# Fitting a helical minibinder to the sheet of CyaY

A β-sheet gives a helical binder little to wrap around. On this face of the iron-sulfur cluster assembly protein CyaY, a few hydrophobic side chains lie among polar and charged ones. The chemical problem is to cover the greasy patches while replacing the hydrogen bonds that their neighbors would otherwise make with water.

The target sequence is: MSLSEARFHDLVDATQQALEDLFDESGLDLDMENSAGVLTVKFEGGAQLIFSRQEPLRQLWLADRSGGFHFDYDEDSGKWVCEKSEELLGEMLERIVWERAGEKLDFDEI

The 70-residue starting binder is: NEEFEEEIEKLIIKAMLRIALRKYGVPEEEVEKYMKTYNPIIDALEDVEEARRFFKSALEYLKEKAAKNQ

Every structure and outcome here is a computer prediction, with no laboratory measurement behind it.

At the start, the binder's second helix runs past the target's V38, I50, Q54 and W61, a loop reaches K42, and the third helix extends toward H70, E83 and K84. Mutations always refer to the binder. Each variant is built on and compared with the parent sequence, meaning the best design so far.

## Variant 1: T37→S

With T37→S, computed binding is essentially unchanged. Threonine, in the second helix, hydrogen-bonds to the backbone of the target's R53. Serine keeps that bond and still rests against the target's Q54 and W61, though it gives up packing on R53 and a hydrogen bond to Q54. A small hydroxyl side chain seems sufficient in this setting. The parent keeps its threonine.

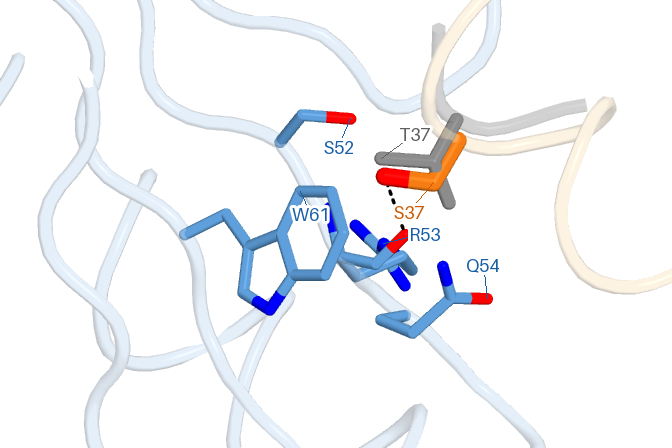
T37→S beside the target's S52, R53, Q54 and W61, with the old side chain in gray, the new one in orange and target residues in blue. These views use one predicted model apiece and draw its polar contacts as dashes; the text follows the consensus of the predictions, so the two can differ.

## Variant 2: L45→F/Y61→W

The pair L45→F/Y61→W is predicted to bind far better. In the loop, leucine touches only the target's I50, while phenylalanine also reaches D64. In the third helix, tyrosine hydrogen-bonds to the target's Q59 and E83 and leans on H70 and E83. Tryptophan spreads across the target's L57, W61 and H70, with hydrogen bonds to H70 and E83.

Larger rings plausibly cover more of the sheet, and the indole still offers a hydrogen-bond donor. The gain cannot be divided between the mutations, and both enter the new parent sequence.

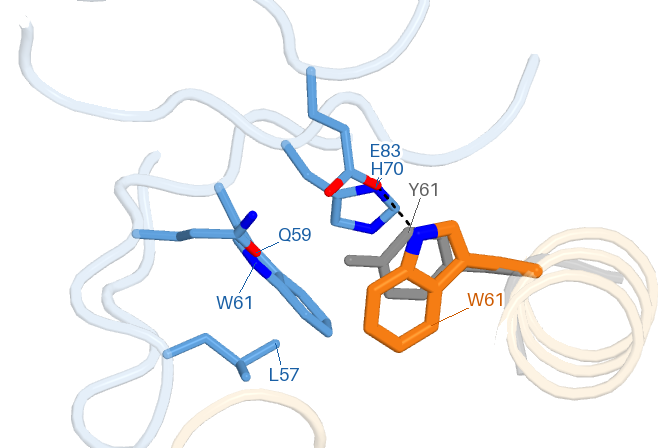
Y61→W among the target's L57, Q59, W61, H70 and E83.

## Variant 3: Y34→I

Computed binding falls steeply with Y34→I. The tyrosine, in the second helix, lies against the target's Q54 and P56, whereas isoleucine reaches only Q54. Aromatic rings stack well on proline, and a shorter, branched side chain is probably a poor substitute for that flat surface.

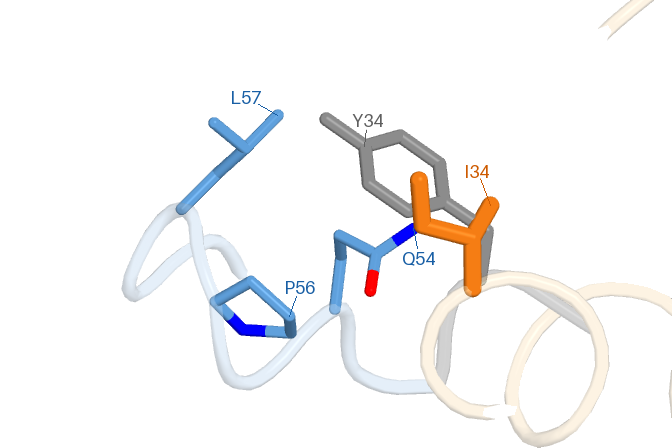
Y34→I with the target's Q54, P56 and L57.

## Variant 4: Y38→M/E46→D

Y38→M/E46→D is expected to be a much weaker binder. Methionine in the second helix still touches the target's W61, and aspartate in the loop preserves the salt bridge to its K42. Nearby, however, the binder's T37 stops packing on the target's Q54 and W61, and its I41 leaves A63. Losing a rigid ring or shortening the acid could each disturb the fit, and this variant cannot separate them.

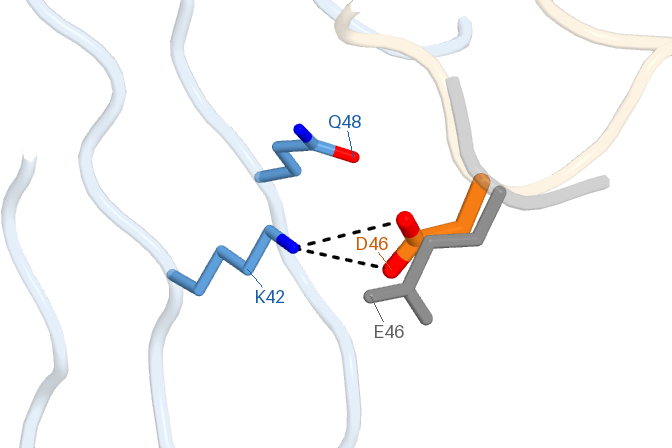
E46→D near the target's K42 and Q48.

## Variant 5: I41→L/W61→L

Introducing I41→L/W61→L sends computed binding sharply down. In the second helix, leucine 41 keeps the target's I50 and S52 but trades A63 for W61. Leucine 61 still touches the target's W61 and H70, but misses L57 and cannot form the indole's hydrogen bonds to H70 and E83. Hydrophobicity alone may be inadequate here, though either mutation could be responsible.

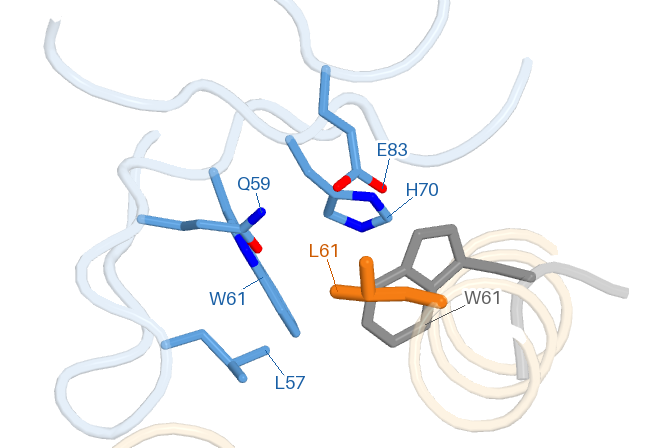
W61→L with the target's L57, Q59, W61, H70 and E83.

## Variant 6: T37→D/E50→D

The variant T37→D/E50→D is predicted to bind worse. Aspartate 37 loses threonine's hydrogen bonds to the target's S52 and R53 and bonds to the backbone of E55 instead. In the third helix, aspartate 50 packs against the target's R65 just as glutamate does. The visible disruption centers on position 37, but that alone does not assign the cause.

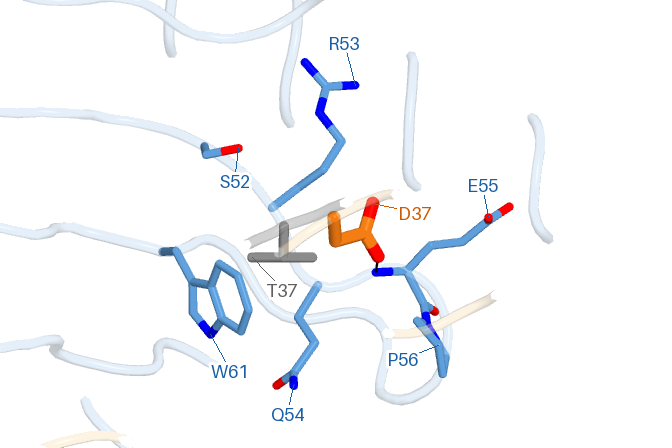
T37→D alongside the target's S52, R53, Q54, E55, P56 and W61.

## Variant 7: K33→E/W61→Y

For K33→E/W61→Y, computed binding drops a long way. Position 33, in the second helix, still touches the target's P56, but now puts a negative charge near its E55. Tyrosine 61 keeps a hydrogen bond to the target's E83 and packing on H70, while losing L57, W61 and the hydrogen bond to H70. Charge repulsion and reduced ring coverage are both plausible costs.

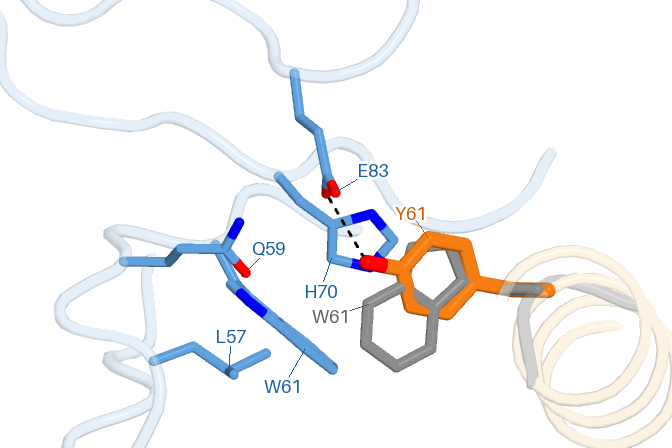
W61→Y among the target's L57, Q59, W61, H70 and E83.

## Variant 8: I41→H/E64→D

I41→H/E64→D is predicted to bind much worse, and the model cannot settle on a reliable placement for the binder. In the parent, I41 sits on the target's I50, S52 and A63, while E64 in the third helix forms a salt bridge with its K84. A polar ring might suit that largely nonpolar patch poorly, and a shorter acid might miss the lysine, but without a trustworthy structure these remain guesses.

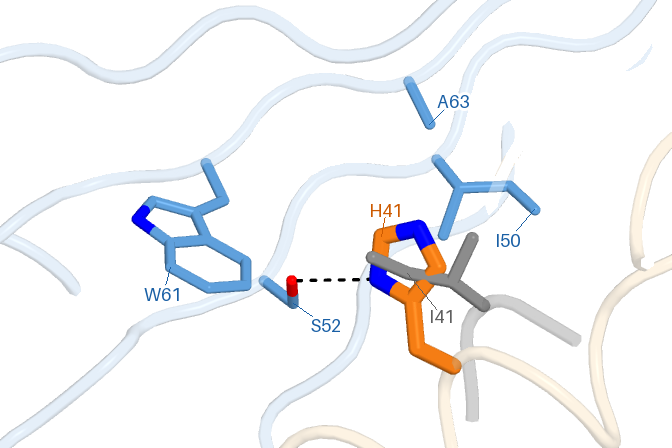
I41→H with the target's I50, S52, W61 and A63.

## Variant 9: T37→D

On its own, T37→D lowers computed binding greatly. Aspartate again exchanges the bonds to the target's S52 and R53 for one to the E55 backbone, and it adds one to Q54. The binder's I41 also comes off the target's I50 and A63.

Unlike threonine or serine, a charged aspartate side chain cannot donate a hydrogen bond to a backbone carbonyl, and it is costly to strip of water. That may explain the loss. The contacts do not show why the drop is milder when E50→D is also present.

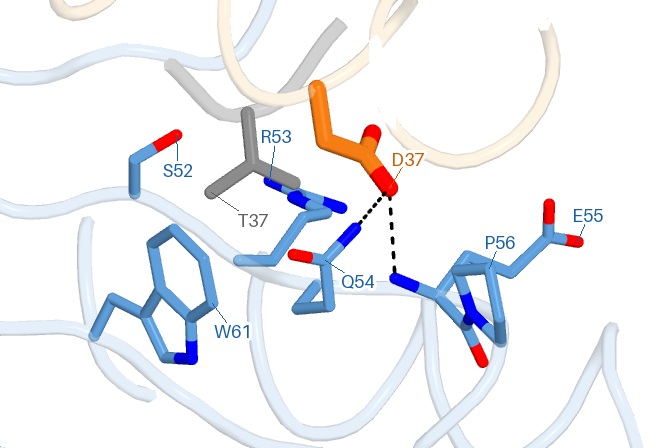
T37→D beside the target's S52, R53, Q54, E55, P56 and W61.

## Variant 10: Y34→F

Y34→F gives what is expected to be a weaker binder. Phenylalanine retains the target's Q54 and P56 and even adds L57, so the contacts do not account for the decline. The penalty is smaller than with isoleucine, suggesting that the ring supplies part of tyrosine's value and the hydroxyl contributes something more.

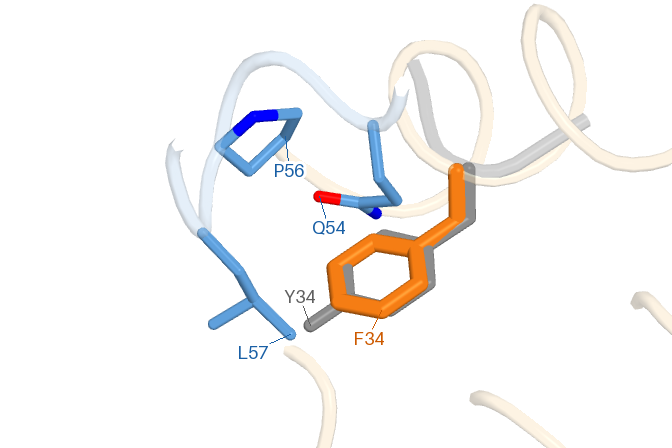
Y34→F with the target's Q54, P56 and L57.

## Variant 11: F45→Y/W61→S

Computed binding goes down heavily with F45→Y/W61→S. Tyrosine 45 gains a hydrogen bond to the backbone of the target's D64 but leaves I50. Serine 61 still hydrogen-bonds to the target's H70 and E83, yet offers none of tryptophan's packing. Both mutations give up nonpolar contact, and the hydrogen bonds apparently do not compensate.

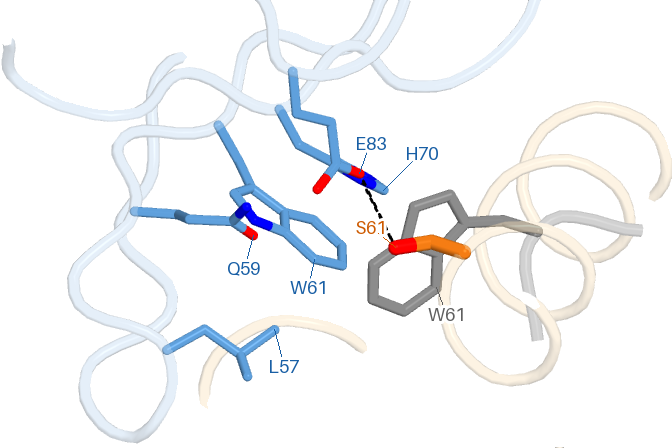
W61→S among the target's L57, Q59, W61, H70 and E83.

## Variant 12: A44→S/E46→I

With A44→S/E46→I, the design is predicted to bind worse. At the end of the second helix, serine reproduces alanine's packing on the target's I50 and its backbone hydrogen bond to Q48. Isoleucine 46 only grazes the target's K42 and Q48, and the salt bridge disappears. That lost charge pair is the more obvious explanation, although a cost from serine is not excluded.

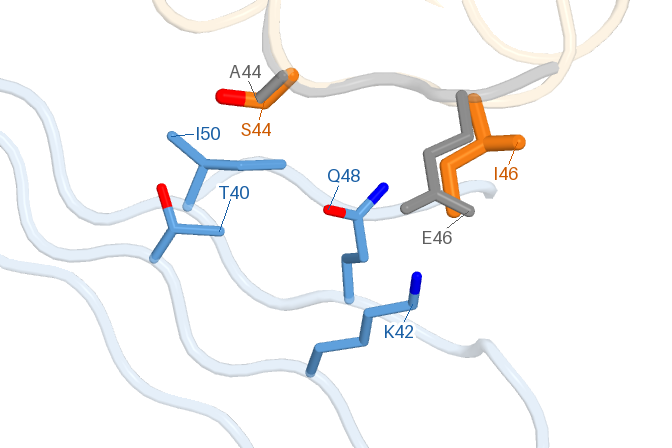
A44→S/E46→I near the target's T40, K42, Q48 and I50.

## Variant 13: Y38→F

The mutation Y38→F is predicted to weaken binding substantially. Both rings lie on the target's W61, and the small contact shifts elsewhere offer no clear explanation. Since only a hydroxyl is removed, that group may help position the ring or support the binder's own structure.

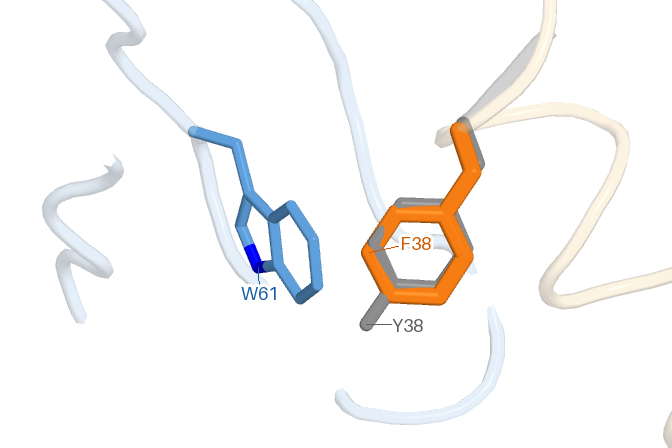
Y38→F against the target's W61.

## Variant 14: P40→A

Computed binding goes up with P40→A. Proline, in the second helix, packs against the target's V38, while alanine only brushes V38 and S52. Elsewhere, the binder's Y34 gains the target's L57, F45 gains A63 and E46 packs against K42. A few contacts go, including the bond from the binder's T37 backbone to the target's S52.

Alanine is smaller and frees the backbone from proline's ring, which may let neighboring residues settle more favorably. This variant becomes the parent sequence.

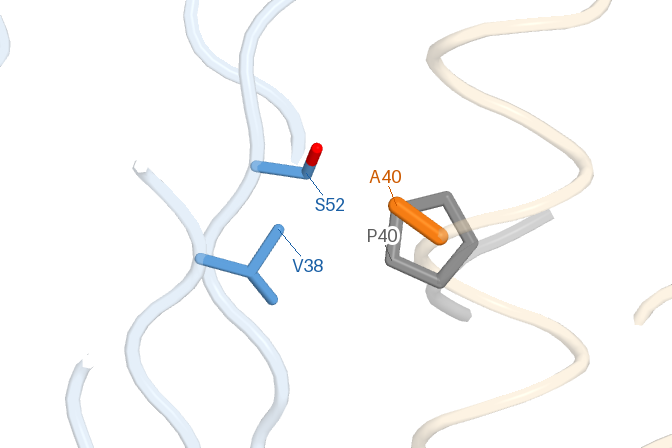
P40→A beside the target's V38 and S52.

## Variant 15: A44→I/K68→R

A44→I/K68→R is expected to be a far weaker binder. The modelled binder takes a different position, in which isoleucine 44 touches the target's Q48, I50, A63 and D64 but lacks alanine's backbone bond to Q48. In the third helix, lysine 68 has no stable partner, whereas arginine meets the target's P56 and approaches the like-charged R58. Crowding or repulsion could contribute.

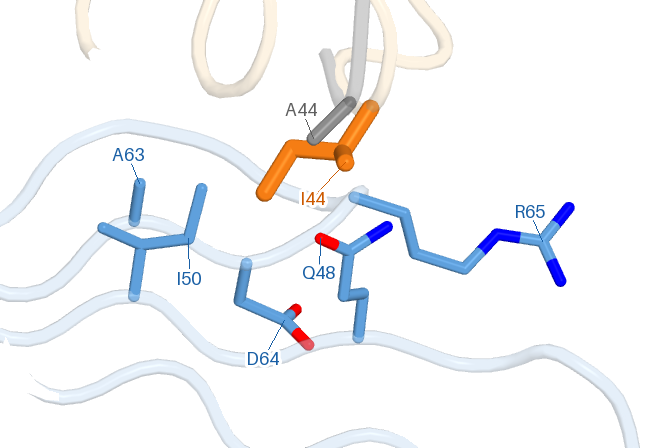
A44→I with the target's Q48, I50, A63, D64 and R65, the old binder overlaid on the new pose.

## Variant 16: T37→D

In the parent carrying A40, T37→D brings a large fall in computed binding. The hydrogen bond to the target's R53 backbone and the packing on its W61 are lost. Aspartate bonds to the backbone of the target's E55, but also sits close to that residue's negative charge. The repeated result suggests that an acid is mismatched to this spot.

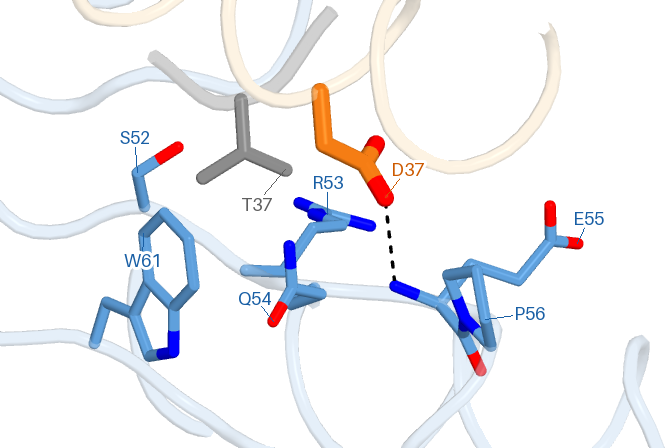
T37→D with the target's S52, R53, Q54, E55, P56 and W61.

## Variant 17: A44→I

Alone, A44→I is predicted to bind far worse. The binder again shifts, with isoleucine touching the target's Q48, I50, A63 and D64 and losing the backbone bond to Q48. This mutation is therefore enough to cause a large loss without K68→R. The branched side chain probably cannot fit where alanine lets the backbone approach the sheet.

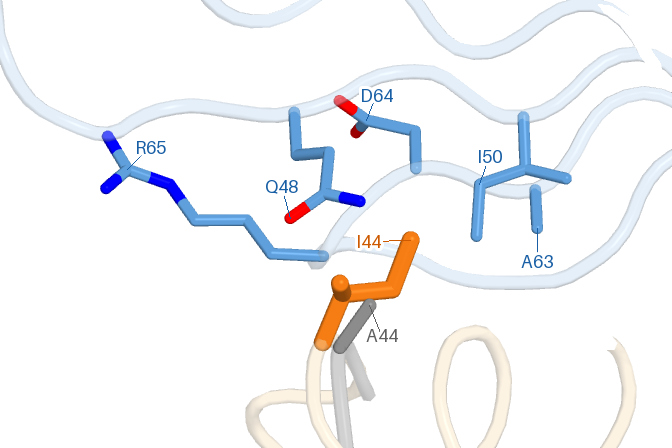
A44→I near the target's Q48, I50, A63, D64 and R65, with the old binder superimposed on the new pose.

## What CyaY asks of a binder

The best design is variant 14, which carries P40→A/L45→F/Y61→W. It is predicted to bind far better than the starting design, and its interface is modelled with confidence.

Its sequence is: NEEFEEEIEKLIIKAMLRIALRKYGVPEEEVEKYMKTYNAIIDAFEDVEEARRFFKSALEWLKEKAAKNQ

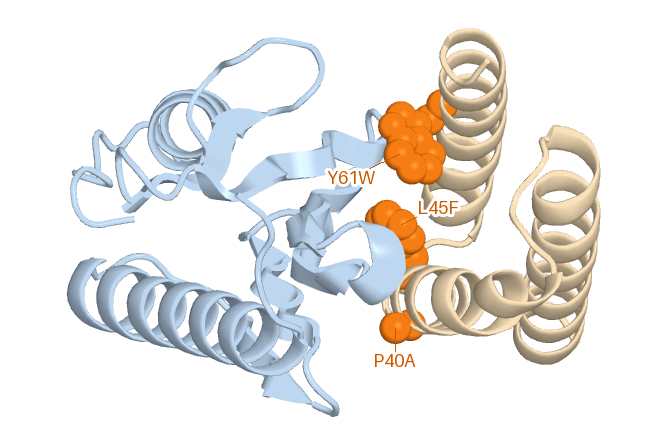
The final complex, with the target in pale blue, the binder in pale orange and the side chains that differ from the start as orange spheres.

The predictions favor aromatic coverage of the sheet. The binder's F45 lies over the target's I50, A63 and D64, and its W61 spans the target's L57, W61 and H70 while hydrogen-bonding to H70 and E83. These two residues are changed only alongside others, so their separate contributions remain uncertain. Tyrosine is preferred to phenylalanine at binder position 34, by the target's P56, and at 38, against the target's W61.

Between those rings, the models favor compact side chains: alanine at 40 and 44, and a small hydroxyl residue at 37 for the target's R53 backbone. Isoleucine at 41 covers the target's I50, S52 and A63, though the evidence for it comes from paired mutations. Around the edge, the binder's E46, E50 and E64 form salt bridges with the target's K42, R65 and K84, none tested alone.

The clearest things to avoid in these predictions are aspartate at 37, a bulky branched residue at 44, and removal of the tyrosines at 34 and 38. Touching more of CyaY helps only when the side chain's shape and chemistry suit the place it occupies.